The target is the nucleotidyltransferase domain-containing protein from Parashewanella; the sequence used may be one domain of it.

Target sequence: MIEIRKKDLLTIKHIAANTLIDGSKLWAYGSRVKGTSYEASDLDLVIITPKGKVNDIVDFREKLQESTLPILVQAYGWEYLPEHFKASIKTCYEEILF

Starting nanobody (VHH) sequence: QVQLQESGGGLVQAGGSLRLSCAASGSTSGIISMGWYRQAPGKEREFVAGILRAGFTAYADSVKGRFTISRDNDTVYLQMNSLKPEDTAVYYCAADVLISRRDGELEEYWGQGTQVTVSS

Predicted structure:
Amino acid sequence: MIEIRKKDLLTIKHIAANTLIDGSKLWAYGSRVKGTSYEASDLDLVIITPKGKVNDIVDFREKLQESTLPILVQAYGWEYLPEHFKASIKTCYEEILF
Amino acid sequence: QVQLQESGGGLVQAGGSLRLSCAASGSTSGIISMGWYRQAPGKEREFVAGILRAGFTAYADSVKGRFTISRDNDTVYLQMNSLKPEDTAVYYCAADVLISRRDGELEEYWGQGTQVTVSS
Repeated sequence: MIEIRKKDLLTIKHIAANTLIDGSKLWAYGSRVKGTSYEASDLDLVIITPKGKVNDIVDFREKLQESTLPILVQAYGWEYLPEHFKASIKTCYEEILF
Repeated sequence: QVQLQESGGGLVQAGGSLRLSCAASGSTSGIISMGWYRQAPGKEREFVAGILRAGFTAYADSVKGRFTISRDNDTVYLQMNSLKPEDTAVYYCAADVLISRRDGELEEYWGQGTQVTVSS
């Protein structure tokens, strides 16, 4: 379970559904998934883009920043991450369905 | 462009500790990750520890539980505890900088390295 308010999770789901290419996946990781977060912790997300498609990751981040979310959301494209981060994230993540 | 400056290397006995620092300067807003690699004589450079700008960390199996990476703004630290002779290497700081929003291309920047020597 992601350590975040239900209201904020719904906001993230709404923005993802209206911004990301159909078939994209959204994974949460980091302290809010590991159970080590504090109130001001960032929410860490990766976006998994379907093969042959392109998501505008900066646009997604900007929409989250312009929203009512009370926390910073860090979002990276999965395909951009170095392999050692991918390996670590795969040990402890939670998918956000949208 | 990013410049990286390592410090904190030295000679230490097995079982001892060292703390490495790496300060990034220049155009640092595009850095998505920083980390440490090491290269022993006659061996290939290997990943040691990395940290994303958001604080997520990754470690090589050989150092888990002994080394801790942390970040304060554009400076990363590597706390190395319980050092072993096999940890002897030149330690390099590295940064990955996002240079293309659309393509997600990264450019790697490297420091000049700092020697860590662990005597038995």

Every structure and every binding effect described here comes from computation; nothing has been measured in the lab.

The first mutant, numbered like all the others by simple position along the chain, carries Ser33→Tyr/Arg53→Glu/Ala54→Tyr/Phe56→Met. Its modelled interaction is much weaker than that of the parent sequence, which stays unchanged. In the parent, Phe56 in CDR2 has the broadest contact of the four, lying against target residues Tyr29, Gly30, Phe85, Ser88 and Ile89. Nearby, Ala54 touches Gln74, Arg53 only grazes Tyr76, and Ser33 in CDR1 rests on Phe85. The model finds no reliable placement for the mutant, so its new contacts are unknown. Met lacks the aromatic ring of Phe, which may matter among Tyr29 and Phe85, but four mutations together leave the cause open.

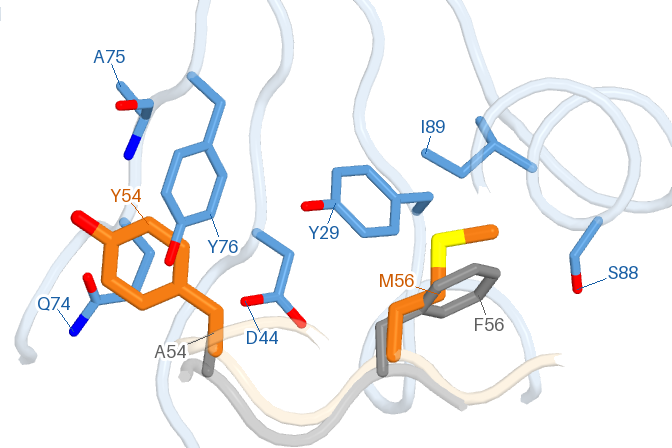
Close-up of Phe56→Met and Ala54→Tyr, with the mutant laid onto the parent's pose: old side chains gray, new ones orange, and target residues, including Tyr29, Gln74, Tyr76, Ser88 and Ile89, blue. In every panel, a dashed line is a polar contact in that particular model; the text goes by what most predictions agree on, which may be fewer bonds.

Next comes Gly50→Val/Leu52→Trp/Ala54→Arg/Leu106→Val, and it scores far below the parent sequence, which is kept. Leu52 in CDR2 sits against the target's Tyr76, Leu81 and Phe85, while Ala54 touches Gln74. Gly50 and, in CDR3, Leu106 make only marginal contact, with Phe85 and with Tyr80 and Pro82 respectively. Again the mutant's binding mode is unresolved. All three CDR2 mutations add bulk, so crowding is a plausible reason, though no single one can be blamed.

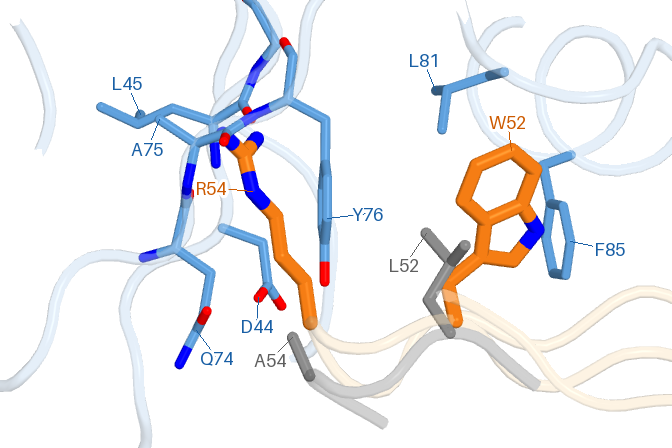
Close-up of Leu52→Trp and Ala54→Arg, with the mutant laid onto the parent's pose, near target residues Gln74, Tyr76, Leu81 and Phe85.

Leu52→Ile is tested alone, and predicted affinity decreases sharply. The parent sequence remains in place. Here the effect belongs to one residue: Leu52 fills a hydrophobic spot formed by Tyr76, Leu81 and Phe85 of the target, and the model cannot place the Ile mutant dependably. Ile is as greasy as Leu and about the same size, so neither property accounts for the drop. The likelier inference is that this spot is sensitive to the shape of the side chain.

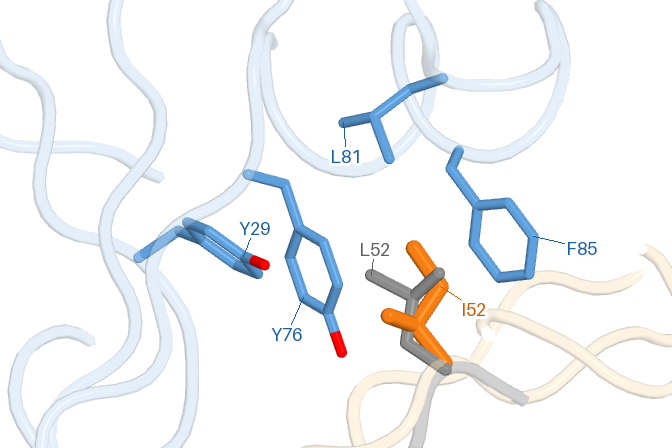
Close-up of Leu52→Ile, with the mutant laid onto the parent's pose, near target residues Tyr29, Tyr76, Leu81 and Phe85.

Another single mutation, Ala54→Thr, leaves the modelled interaction about as strong as before, and Ala54 is retained. Thr54 keeps the contact with the target's Gln74 and adds one with Tyr76. Elsewhere, the binder's Asp96 gains contact with Pro82, while Ala58 loses its contact with His84. These gains and losses may roughly cancel. Position 54 evidently accepts a slightly larger, polar side chain without a predicted penalty.

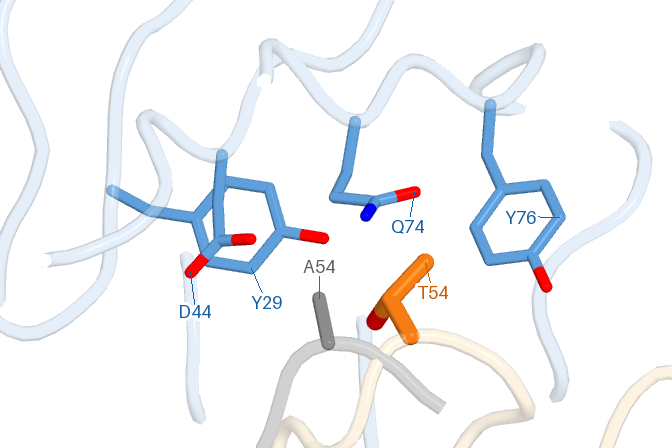
Close-up of Ala54→Thr, near target residues Tyr29, Asp44, Gln74 and Tyr76.

With Ile32→Tyr/Phe56→Leu, the modelled interaction gets weaker, and neither mutation is carried forward. Ile32, in CDR1, only brushes the target's Tyr76 in the parent, whereas Phe56 has its wide contact with Tyr29, Gly30, Phe85, Ser88 and Ile89. Leu is still hydrophobic but is smaller than Phe and not aromatic, so it may fill this site less well. The mutant has no trustworthy pose to confirm that, and Tyr32 could also contribute.

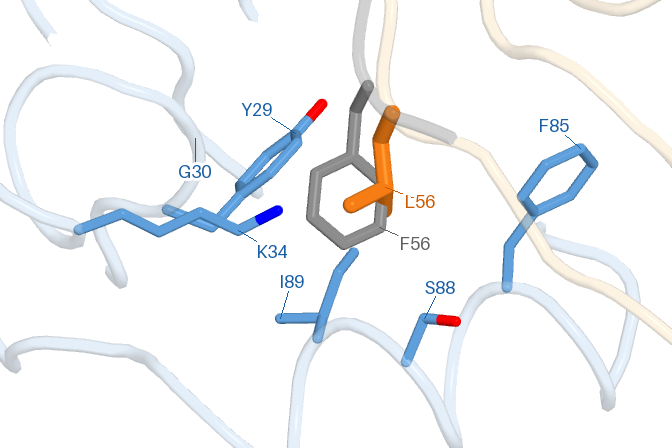
Close-up of Phe56→Leu, near target residues Tyr29, Gly30, Lys34, Phe85, Ser88 and Ile89.

Ala58→Thr/Asp103→Glu scores far above the parent sequence, and both mutations are carried forward into a new parent. In CDR2, Thr58 keeps Ala58's contacts with the target's His84 and Phe85 and forms a hydrogen bond with Ser88. In CDR3, Asp103 was barely in reach of Tyr80, and Glu103 has no lasting contact at all. Leu52 loses its contact with Leu81. The larger side chain at 58 is the more visible improvement, but the two mutations are never separated, so Glu103 cannot be ruled out as a contributor.

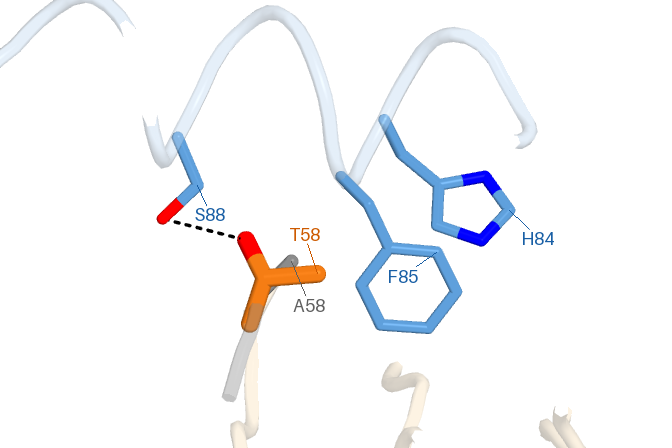
Close-up of Ala58→Thr, near target residues His84, Phe85 and Ser88.

On this new parent, Asp96→Leu alone brings a large fall in predicted affinity, and Asp96 stays. The contacts look harmless: Asp96 in CDR3 hardly meets the target's Pro82, while Leu96 rests firmly on it. In exchange, the binder's Leu106 lets go of Pro82. That small trade does not explain so large a loss. The mutation also removes a negative charge, which may be useful here, although no charged partner appears among the contacts.

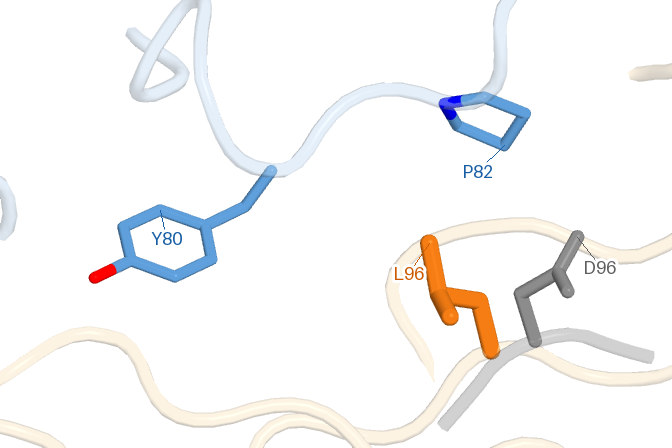
Close-up of Asp96→Leu, near target residues Tyr80 and Pro82.

Ser33→Leu/Leu106→Gly scores far below the parent sequence, which is unchanged. Ser33 in CDR1 sits on the target's Phe85, and Leu106 in CDR3 covers Tyr80 and Pro82. Gly has no side chain to offer those two residues, so lost hydrophobic contact is a reasonable suspicion. Leu33, larger and nonpolar where a small polar residue sat, may be at fault too. With the mutant's pose unsettled, the two cannot be told apart.

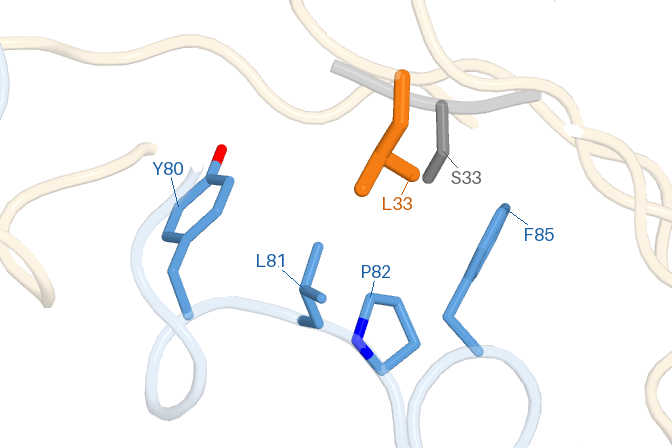
Close-up of Ser33→Leu, near target residues Tyr80, Leu81, Pro82 and Phe85.

For Ile32→Lys/Arg53→His, the modelled interaction is again much weaker, and both original residues are kept. In the current parent, Ile32 makes full contact with the target's Tyr76 and Tyr80, while Arg53 only skims Tyr76. Lys puts a charge where a hydrophobic side chain met two aromatic ones, a likely mismatch. No convincing pose supports this directly, and His53 changes at the same time.

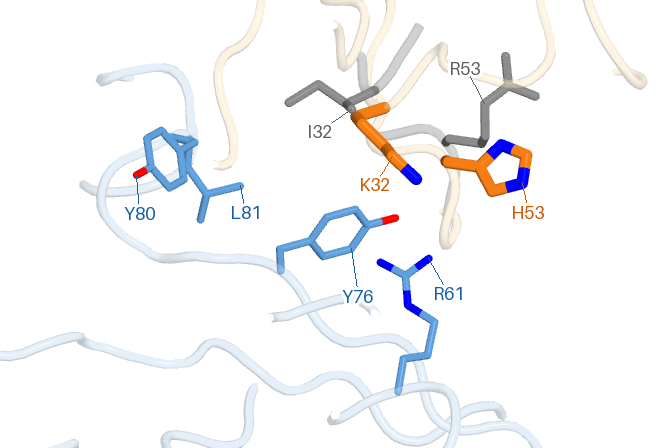
Close-up of Ile32→Lys and Arg53→His, near target residues Arg61, Tyr76, Tyr80 and Leu81.

The mutant Ile51→Leu/Thr58→Tyr/Arg102→Phe/Gly104→Phe shows a steep drop in predicted affinity, and none of its mutations is kept. Two of the replaced residues do clear work in the parent. Thr58 touches the target's His84 and Phe85 and hydrogen-bonds with Ser88; Arg102, in CDR3, forms a salt bridge with Asp56 and also contacts Val54. Ile51 and Gly104 merely graze Phe85 and Tyr80. Phe102 has no charge and cannot keep the salt bridge, which probably hurts, but the mutant's pose is uncertain and its four mutations are inseparable.

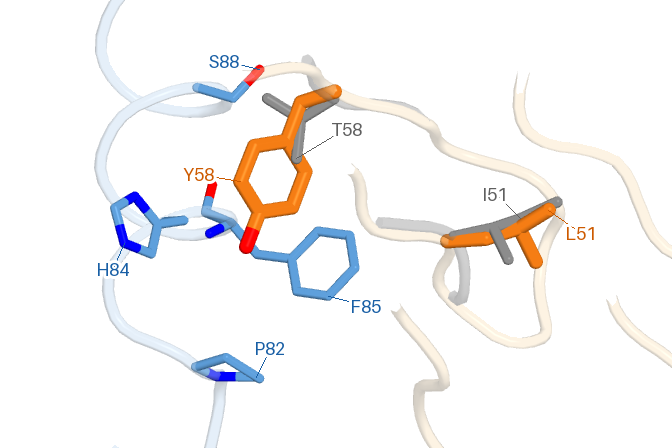
Close-up of Thr58→Tyr and Ile51→Leu, near target residues Pro82, His84, Phe85 and Ser88.

Thr58→Ser/Leu98→Thr also scores far below the parent sequence, which carries on as it was. Ser58 still touches the target's Phe85 and hydrogen-bonds with Ser88, and its side chain adds a hydrogen bond to the backbone of His84. The binder's Tyr37 gains a hydrogen bond with His84 as well. Against this, Leu98 in CDR3 gives up its contact with Tyr80, since Thr98 finds no stable partner, and Leu106 loses Pro82. The loss of hydrophobic contact may outweigh the added hydrogen bonds, though the smaller residue at 58 could share the blame.

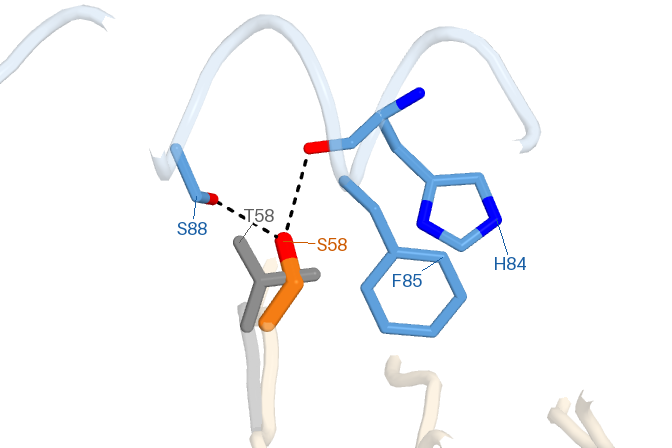
Close-up of Thr58→Ser, near target residues His84, Phe85 and Ser88.

Ile32→Arg/Arg53→Lys/Phe56→Asn/Asp96→Asn makes the modelled interaction far weaker, so all four original residues remain. Ile32 sits against the target's Tyr76 and Tyr80, and Phe56 against Tyr29, Gly30, Phe85, Ser88 and Ile89; Arg53 and Asp96 lie at the margins, by Tyr76 and Pro82. The mutant puts a charged residue at 32 and a small polar one at 56, both poor matches for mostly hydrophobic surroundings. That is the likeliest reading, but the model offers no dependable pose, and the separate contributions are unknown.

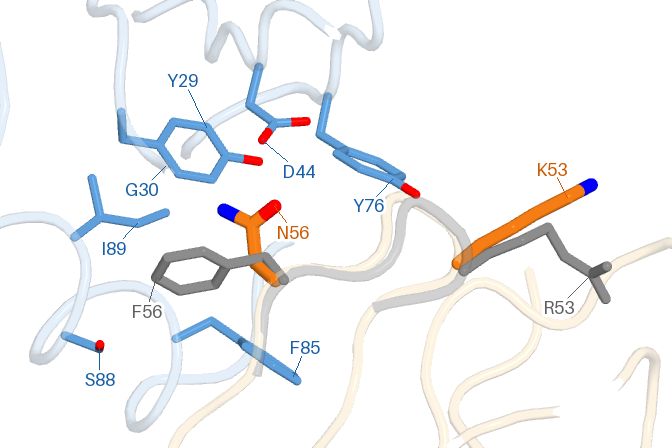
Close-up of Phe56→Asn and Arg53→Lys, with the mutant laid onto the parent's pose, near target residues Tyr29, Gly30, Tyr76, Phe85, Ser88 and Ile89.

Ile51→Tyr/Gly104→Ala causes a large decrease in predicted affinity, and the parent sequence is retained. Neither original residue does much at the interface: Ile51 in CDR2 just reaches the target's Phe85, and Gly104 in CDR3 just reaches Tyr80. The contacts therefore do not explain the size of the loss. Tyr is bulkier and more polar than Ile and may fit badly at 51, but that remains a guess without a settled pose.

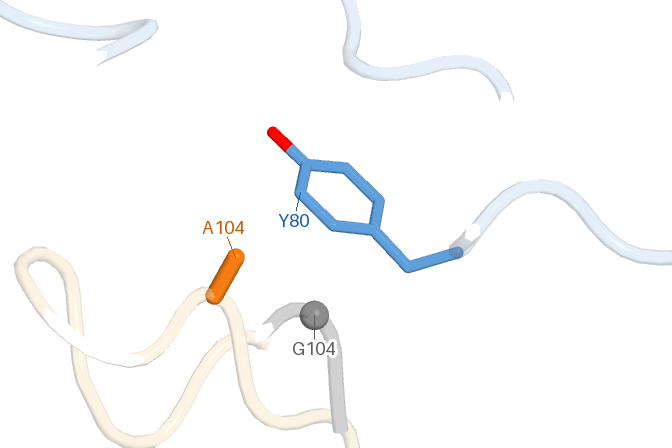
Close-up of Gly104→Ala, near target residue Tyr80.

Asp96→Thr, a single mutation, scores far below the parent sequence, so Asp96 stays once more. Thr96 contacts the target's Pro82 more fully than Asp96 does, Leu52 regains Leu81, and the backbone of Arg53 hydrogen-bonds with Tyr76; only Leu106's contact with Pro82 disappears. On contacts alone, this mutant should not suffer. Like Leu96, Thr96 lacks the negative charge, which remains the simplest inferred reason, still without a visible partner.

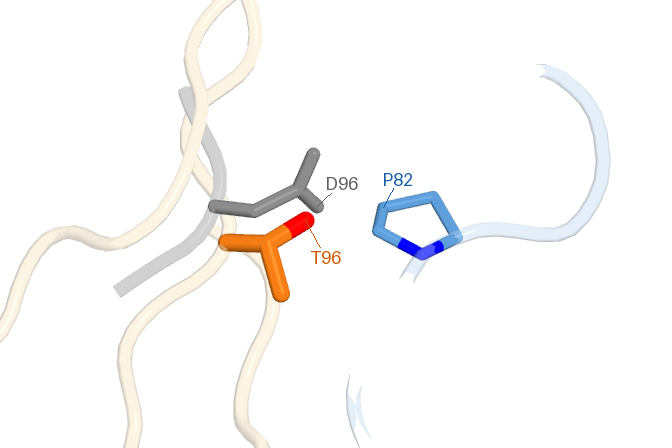
Close-up of Asp96→Thr, near target residue Pro82.

Ala54→Ser, also alone, makes the modelled interaction stronger, and Ser54 enters the parent sequence. Its recorded contacts match those of Ala54: both touch the target's Gln74 and Tyr76, and both hydrogen-bond with Tyr76 through the backbone. The gain is thus not explained by any new contact. A small polar side chain may simply suit the neighbourhood of Gln74 better than a nonpolar one.

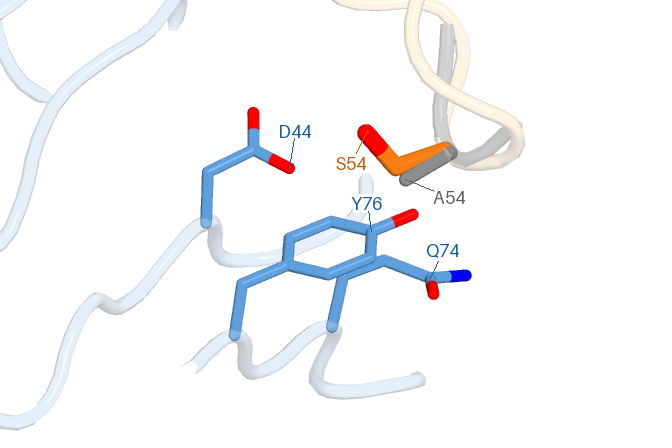
Close-up of Ala54→Ser, near target residues Asp44, Gln74 and Tyr76.

Arg53→Trp/Thr58→Val/Gly104→Tyr/Leu106→Pro raises predicted affinity, and all four mutations are carried forward. The largest change in contacts is in CDR3, where Tyr104 hydrogen-bonds with the target's Thr49 and with the backbone of Asn55, and also touches Glu79 and Tyr80; Gly104 barely met Tyr80. Val58 holds His84 and Phe85 and adds contact with Ser88. Pro106 keeps Tyr80 but not Pro82, which Asp96 now covers. Trp53 still only skims Tyr76. Tyr104 offers both an aromatic ring and a polar group, a plausible source of the gain, but the four mutations are not tested apart.

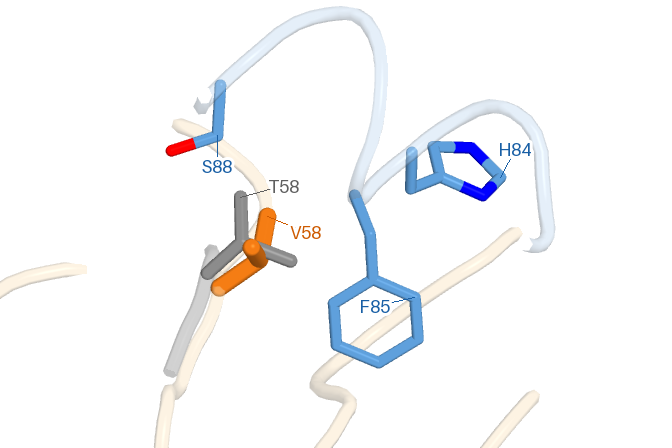
Close-up of Thr58→Val, near target residues His84, Phe85 and Ser88.

This last mutant is the best design overall, with a predicted affinity far above the starting nanobody's. It differs from the start by Arg53→Trp, Ala54→Ser, Ala58→Val, Asp103→Glu, Gly104→Tyr and Leu106→Pro.

Final sequence: QVQLQESGGGLVQAGGSLRLSCAASGSTSGIISMGWYRQAPGKEREFVAGILWSGFTVYADSVKGRFTISRDNDTVYLQMNSLKPEDTAVYYCAADVLISRREYEPEEYWGQGTQVTVSS

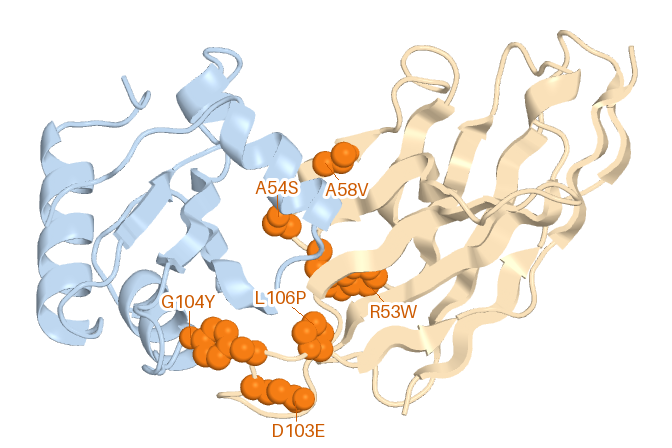
The whole final complex, target pale blue and binder pale orange, with the side chains that differ from the start shown as orange spheres.

The predictions favor a binder that covers the target's hydrophobic and aromatic patch with closely fitted CDR2 side chains. Leu at 52 has the clearest support, since even Ile alone is costly. Phe at 56 has the widest contact, and Met, Leu and Asn appear there only in weaker mutants, always with other mutations. Position 54 prefers something small: Ser helps, Thr is neutral, and the much larger Tyr and Arg occur only in losing combinations. At 58, the mid-sized Thr and Val both appear in improved mutants, while Ser and Tyr appear in poor ones, so moderate size seems best.

In CDR1, Ile32 meets Tyr76 and Tyr80, and a hydrophobic residue looks safer there than Lys or Arg. Small Ser33 is best left alone, though its replacements were never tested singly. In CDR3, Asp96 should stay: Leu and Thr each fail on their own, for reasons the contacts do not show. Leu98 offers hydrophobic contact to Tyr80, and Arg101 and Arg102 both form salt bridges with Asp56 in the final model, so positive charge suits that edge. Tyr at 104 and Pro at 106 belong to the best design, but their separate value is unproven. The main things to avoid are charge or strong polarity at 32 and 56, loss of the acid at 96, and any assumption that more contacts mean a better predicted binder.